# Shaping an antibody interface against TusB

The target was the sulfurtransferase complex subunit TusB from Ferrimonas: MSSLASLPTLHTLSQICANPDALMQQLRYRNNGDPVLLLQDAVLMAQQPRFSDSLNQLQLYILNDDLVARGVTIAPNVNATIIDYSQFVQLTLNTQQQVAW

The starting binder was an antibody Fv: VH: QVQLQQSGDDLVKPGASVKLSCKASGYTSKINLIDWIKQRPGQGLEWIGRILVSEGEAYYNEIFKGKATLTVDISSSTAYIQLSSLSSEDSAVYFCARLDIDYKAFDYWGQGTSVTVSS VL: DIQMTQSPASLSASVGETVTITCRTSGDVGINFAWYQQKQGKSPQLLVYNANNLADGVPSRFSGSGSVTQYTLKISSLQPEDFGNYYCQHLYLGPITFGGGTKVEIK

Modelled complex:
């Protein structure tokens, strides 16, 4: 094989970060192209405009069930893919490994 | 402990359909994936497809689309495969197996169901 | 699609010998690689997951190694109960691919 394809890692966050700098510090081992999935309380960051610029640096996914459970409406400028459990399974299977932060 | 109990062997006529079952018990995971694998006599393993037991969504190997239909009864945690328009090429042992989503490998297998298509 | 070639297709070895089975992939599947043993008339059983981790209850004479595009299963000090078929497996972007299998016969 003359070259190797980079296999993405799925990064999951379950807790809200204190600020956008803390968010990016938590994700410091992320490679470009690695998907990031917000779960549980981490979904609250997506409704807060102060996080929008940092979240838009990510290939961002958000679990719909966790948004619904918390009554969260995503801020208008956040670019994210909202997924259900079936899509969560597919996302996991389409990555090499998963890391929870 | 996870256990997969498959339905008994079948002898069927060409052109008929058969429906095989795989009852899952002992699941402790939030995600329950059951895959189906075919093995013809003296041959290797062929992946047929996968079903997410909690949602009923199925994913297929392209070569088995139109041949196999995967379904689930969520209340009984029983996965099914229906094989249609049976021919001699469908005579095989059919396994169900649990896919561990973290290791992406089959850690538990059913005992297999033999389907024999006879004229 | 990621192609996979398993070799050899068969081998014969004496009790106590060390044997090696190889699978090569056309693209990087990383750690999503597993090995199975299937004894005649039985279901396959997981031997190795994540390329080099032994499944519970598997004897330590089995070991897996490799990464990227080349993976090996090594059986040290072959025993009579190791007779059977061996299959490698990877998962890439959802689908499962099995190797063609290796029949291990004890001389």

The modelled site centred on a helical stretch of the target, including S86, V89, T92 and L93, and continued through the loop at Q96 to Q98. Binder residues are marked VH or VL and numbered sequentially along each chain; all other residues belong to the target. Every structure and outcome here was computed, and no affinity was measured. Each design was built on the best one so far, called the template.

## The helix and the Q96 loop

The first design swapped R to K at VH position 50 and I to V at VL position 31. VH R50 had grazed L93, and VL I31 had packed against Q96. For this binder, the pair was predicted to hinder binding severely. No reliable pose emerged. Both swaps shortened a side chain, so lost reach was one possible cause.

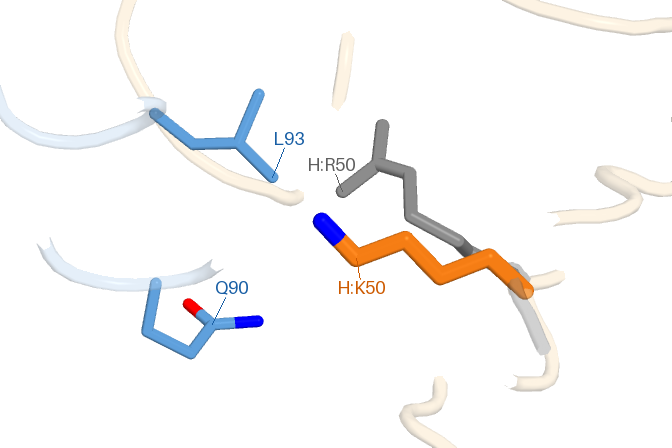
R to K at VH 50, overlaid on the template pose near Q90 and L93, with the old side chain gray, the new one orange and target residues blue. Each close-up shows one of several predicted models, with close polar atoms joined by dashes; only those that persist from model to model count as bonds in the text.

Next came G to S at VL position 27 and N to D at VL position 32. The glycine had no steady target contact, while the asparagine hydrogen-bonded to the Q96 backbone. In this variant, the predicted hold on the target was far weaker, and the pose was uncertain. Aspartate lacks the amide hydrogen-bond donor of asparagine, which may have mattered, although losing glycine could also have strained the loop.

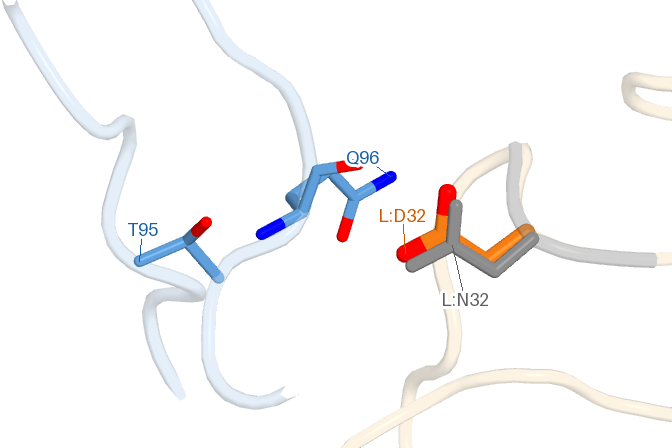
N to D at VL 32, overlaid on the template pose near T95 and Q96.

The third design swapped L to Y at VH position 52 and L to F at VL position 91. These leucines had packed against S86 and V89, and against L93, respectively. The predicted advantage in binding lay heavily with the template. The variant could not be placed confidently, perhaps because one or both rings crowded the helix.

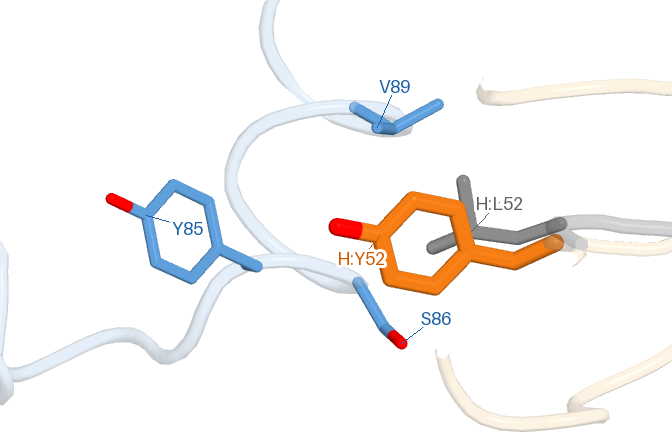
L to Y at VH 52, overlaid on the template pose near Y85, S86 and V89.

## The loops around V89 and L93

The fourth design swapped A to I at VH position 58, I to L at VH position 101 and L to K at VL position 93. VH A58 had no steady contact, VH I101 lay against V89 and T92, and VL L93 against N94. In terms of predicted binding, the swaps left the binder on par with the template, and they were not kept. VH I58 remained off the target, while VH L101 also reached L93. VL K93 packed against N94 and made a backbone-to-backbone hydrogen bond with target L93. VL Y92 gained T95 and Q96, but the hydrogen bond from VH E57 to S86 became simple packing. Gains and losses may have cancelled.

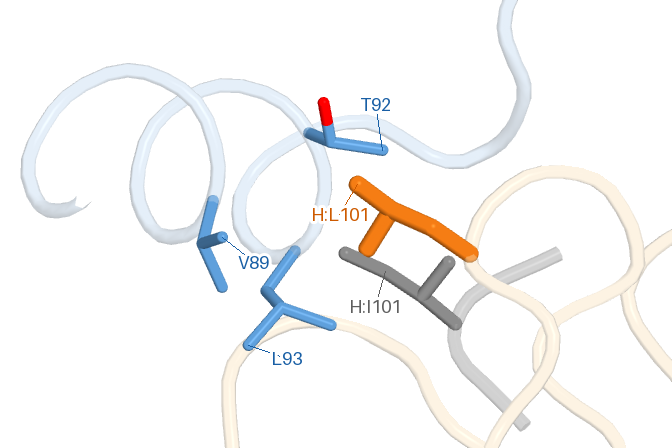
I to L at VH 101, with V89, T92 and L93.

The fifth design swapped I to T at VH position 31 and L to G at VL position 93, residues that had packed against V89 and N94, respectively. Relative to the template, it was predicted to bind better, and it became the new template. VH T31 touched F88 as well as V89, while VL G93 only brushed L7, L93 and N94. Smaller residues may have let the binder settle against the helix, but neither swap was tested alone.

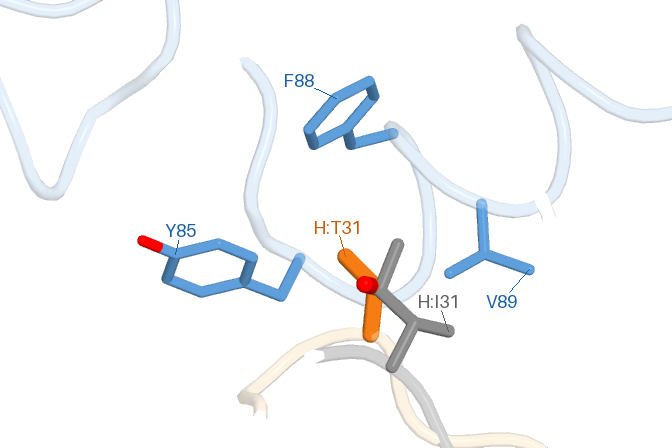
I to T at VH 31, with Y85, F88 and V89.

The sixth design swapped I to L at VH position 101, which rested on V89 and T92, and G to K at VL position 93, with its light contacts around L7, L93 and N94. With these swaps, predicted binding weakened sharply, and no dependable pose remained. Both residues had been accommodated in the fourth design, so their effect seemed to depend on their surroundings.

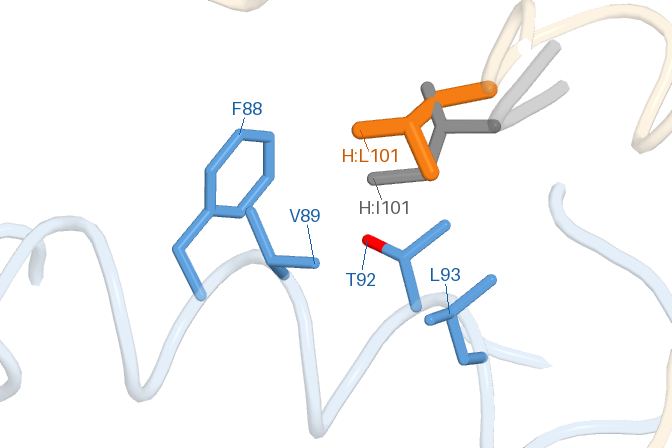
I to L at VH 101, with F88, V89, T92 and L93.

## The Y85 end and the rim of the site

The seventh design swapped K to E at VH position 30, which packed against Y85, and E to K at VH position 57, which hydrogen-bonded to S86. For this binder, the two charge reversals were predicted to hinder binding greatly. No pose was convincing. Glutamate may have been unwelcome near the acidic D65, and lysine could not accept a hydrogen bond from serine.

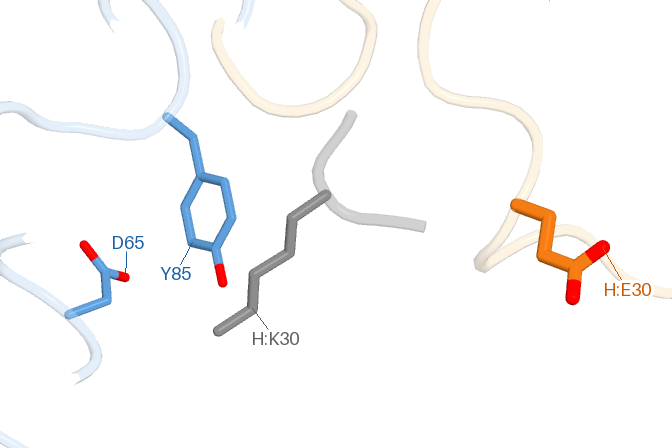
K to E at VH 30, overlaid on the template pose near D65 and Y85.

The eighth design swapped T to N at VH position 31 and G to N at VL position 30. The threonine had packed against F88 and V89; the glycine had skimmed Q96. In this variant, the computed hold was much weaker, with no settled pose. Asparagine lacks the methyl group of threonine and plausibly suited that nonpolar patch less well, though the VL swap may have contributed.

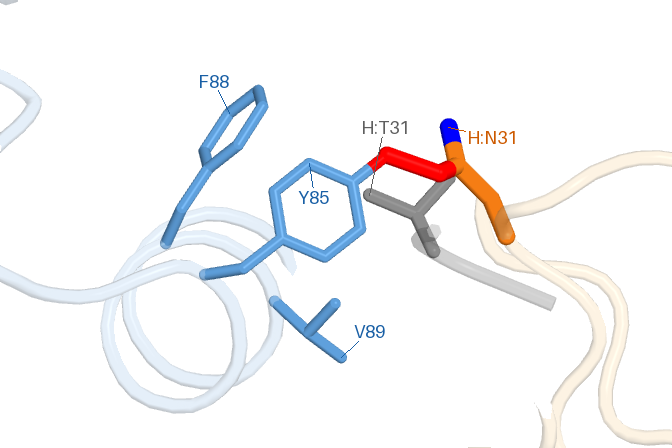
T to N at VH 31, with Y85, F88 and V89.

The ninth design swapped R to M at VH position 50 and D to G at VH position 102. In this template the arginine packed against L93, while the aspartate only grazed Q98. Predicted binding strongly favored the template over the variant, whose pose was unresolved. Methionine may have been a poor substitute for arginine's long, polar-tipped side chain, or glycine may have loosened CDR-H3.

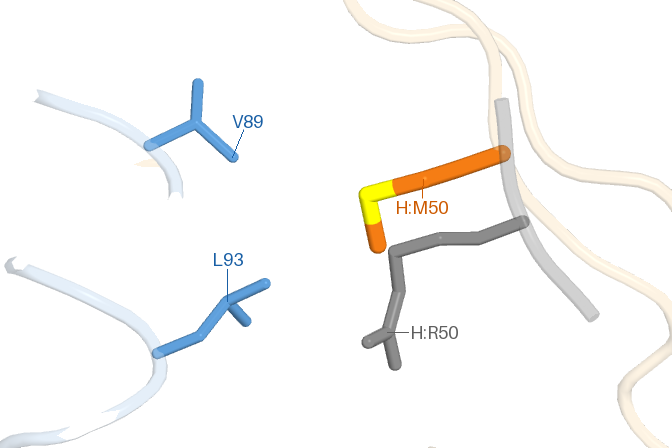
R to M at VH 50, with V89 and L93.

The tenth design swapped L to K at VH position 52, which lay on S86 and V89, and G to H at VL position 93, in light contact with L7, L93 and N94. In modelled binding, these swaps made the binder far inferior to the template. No trustworthy pose was found. As in the third design, losing the compact, nonpolar VH L52 was a possible cause.

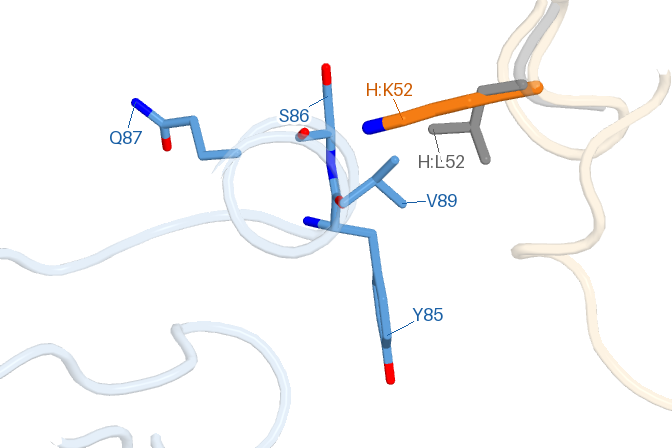
L to K at VH 52, overlaid on the template pose near Y85, S86, Q87 and V89.

The eleventh design swapped E to Y at VH position 55, I to F at VL position 31 and F to L at VL position 33. VH E55 had brushed Y85, VL I31 had brushed Q96 and Q97, and VL F33 had no steady contact. Relative to the template, it was expected to bind far worse. With no reliable pose and such slight original contacts, the interface offered no clear explanation.

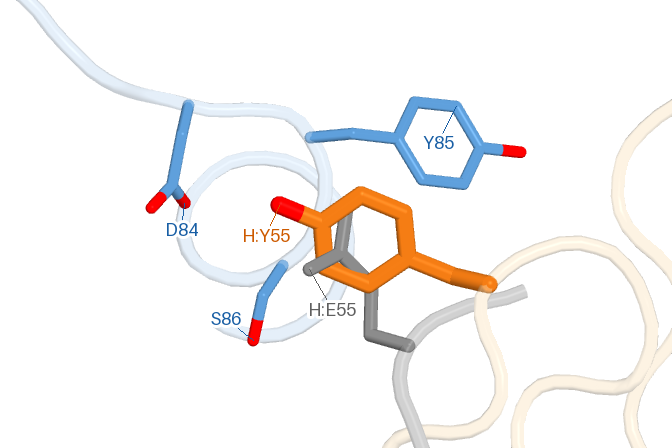
E to Y at VH 55, with D84, Y85 and S86.

## CDR-H3 and the light-chain loops

The twelfth design swapped D to S at VH position 102, G to D at VL position 30 and P to L at VL position 95. The first two had grazed Q98 and Q96, respectively, and the proline had no steady contact. With these swaps, predicted binding improved, and this became the template. Contacts at the swapped positions were unchanged, but VL V29 now packed against L4 and S6 near the target's N terminus. VH E55 also came close to the like-charged D84. The benefit may have been indirect, through a shift in the light-chain loops.

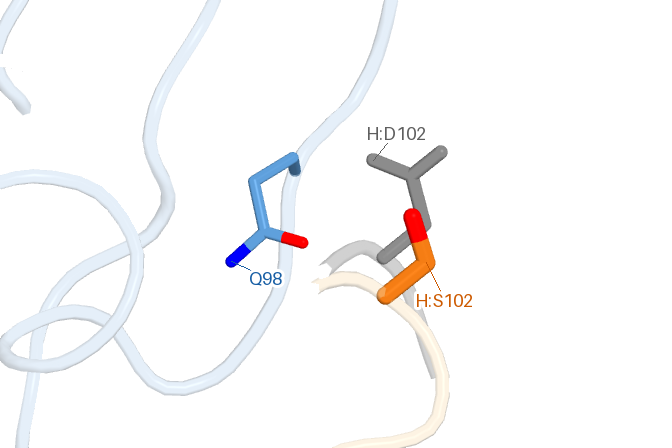
D to S at VH 102, with Q98.

The thirteenth design swapped K to Q at VH position 30, which packed against Y85, and I to W at VL position 31, which skimmed Q96. For this binder, the pair was predicted to hinder binding badly, leaving no credible pose. The lysine's charge may have been useful near D65, or tryptophan may have fitted poorly where valine and phenylalanine had also accompanied large setbacks.

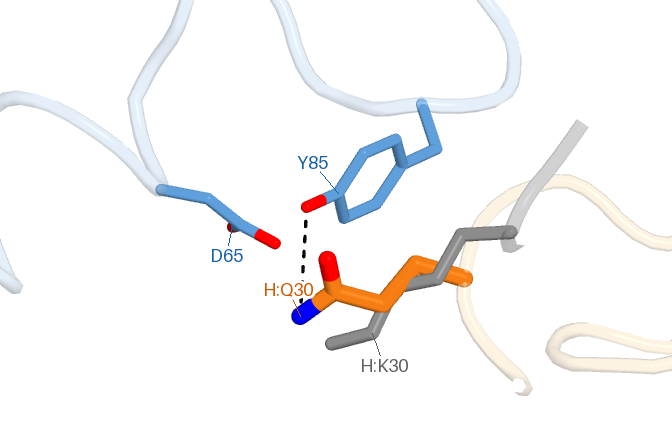
K to Q at VH 30, with D65 and Y85.

The fourteenth design again swapped I to L at VH position 101 and G to K at VL position 93. The isoleucine still lay on V89 and T92, and the glycine still brushed L7, L93 and N94. In this variant, the predicted hold was stronger, and it became the template. VH L101 added L93 to its contacts as VH K104 stopped packing there. VL K93 packed against L7, and VL D28 gained a hydrogen bond to the L4 backbone. Only the swaps of the twelfth design separated this from the sixth, so they apparently provided a setting that suited the pair.

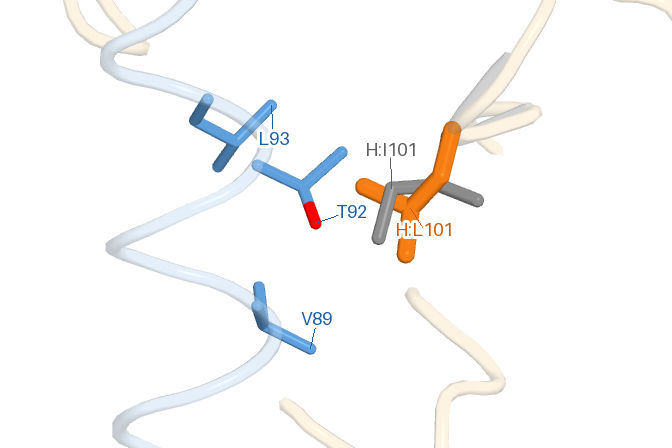
I to L at VH 101, with V89, T92 and L93.

The fifteenth design swapped R to N at VH position 50, which packed against L93, and N to Q at VL position 32, which hydrogen-bonded to the Q96 backbone. The predicted advantage went to the template. VL Q32 preserved the hydrogen bond and VL K93 gained N94, but VH N50 had no steady contact. Lost packing on L93 was therefore the likelier cause.

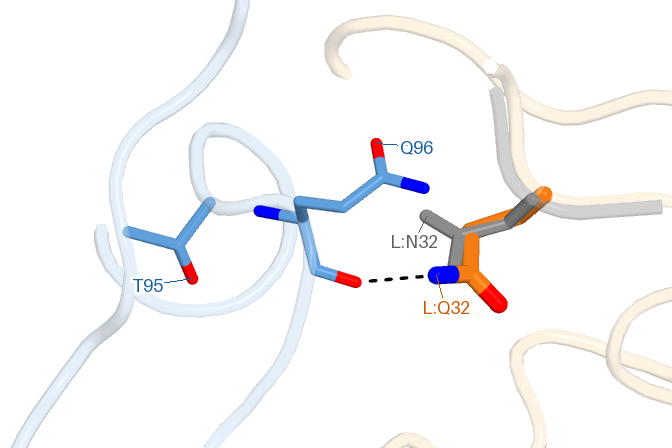
N to Q at VL 32, with T95 and Q96.

The sixteenth design swapped D to S at VL position 28 and N to T at VL position 32. The aspartate had hydrogen-bonded to S3 and the L4 backbone, and the asparagine to the Q96 backbone. In terms of computed binding, these swaps made the binder inferior to the template. VL S28 merely brushed L4, and VL T32 merely brushed Q96. VL V29 also lost L4 and A5, and VH R50 lost L93. The new side chains probably lacked the reach or geometry to keep the hydrogen bonds.

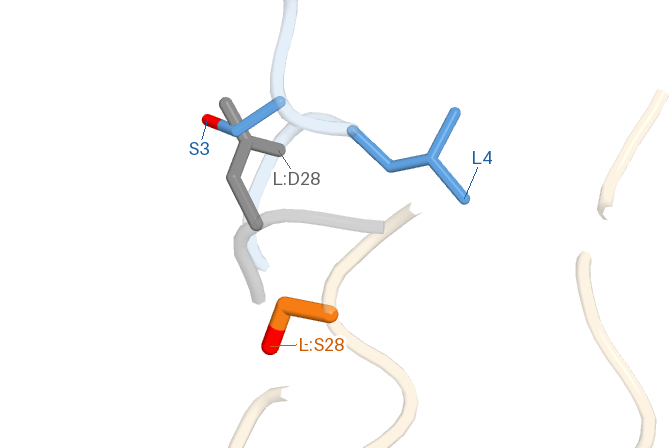
D to S at VL 28, with S3 and L4.

## The whole interface

The fourteenth design was the best overall, with a confidently modelled interface and far better predicted binding than the start. It carried VH T31, L101 and S102, and VL D30, K93 and L95.

Its sequence was: VH: QVQLQQSGDDLVKPGASVKLSCKASGYTSKTNLIDWIKQRPGQGLEWIGRILVSEGEAYYNEIFKGKATLTVDISSSTAYIQLSSLSSEDSAVYFCARLDLSYKAFDYWGQGTSVTVSS VL: DIQMTQSPASLSASVGETVTITCRTSGDVDINFAWYQQKQGKSPQLLVYNANNLADGVPSRFSGSGSVTQYTLKISSLQPEDFGNYYCQHLYKGLITFGGGTKVEIK

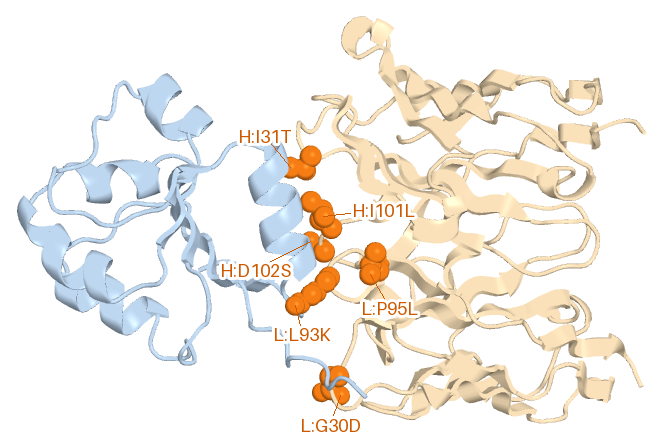
The final complex, with the target pale blue, the binder pale orange and side chains that differ from the start as orange spheres.

The predictions favored close packing along the target helix: a small threonine at VH 31 against Y85, F88 and V89, leucines at VH 33, VH 52, VH 101 and VL 91, and long basic side chains at VH 30 against Y85 and VH 50 against L93. Around this core they favored hydrogen-bonding side chains, with VH E57 and Y59 at S86, VH K104 at the T92 and T95 backbone, and an amide at VL 32 for the Q96 backbone. At the target's N terminus, they favored the hydrogen-bonding VL D28 and packing from VL I2, V29, Y92 and K93.

They disfavored designs that replaced VH K30, R50 or L52 or VL I31, reversed the charge at VH 57, put a ring at VL 91, or removed the amide at VL 32. Because swaps always came in groups, these cautions applied to combinations, and the same pair could fare very differently on another template.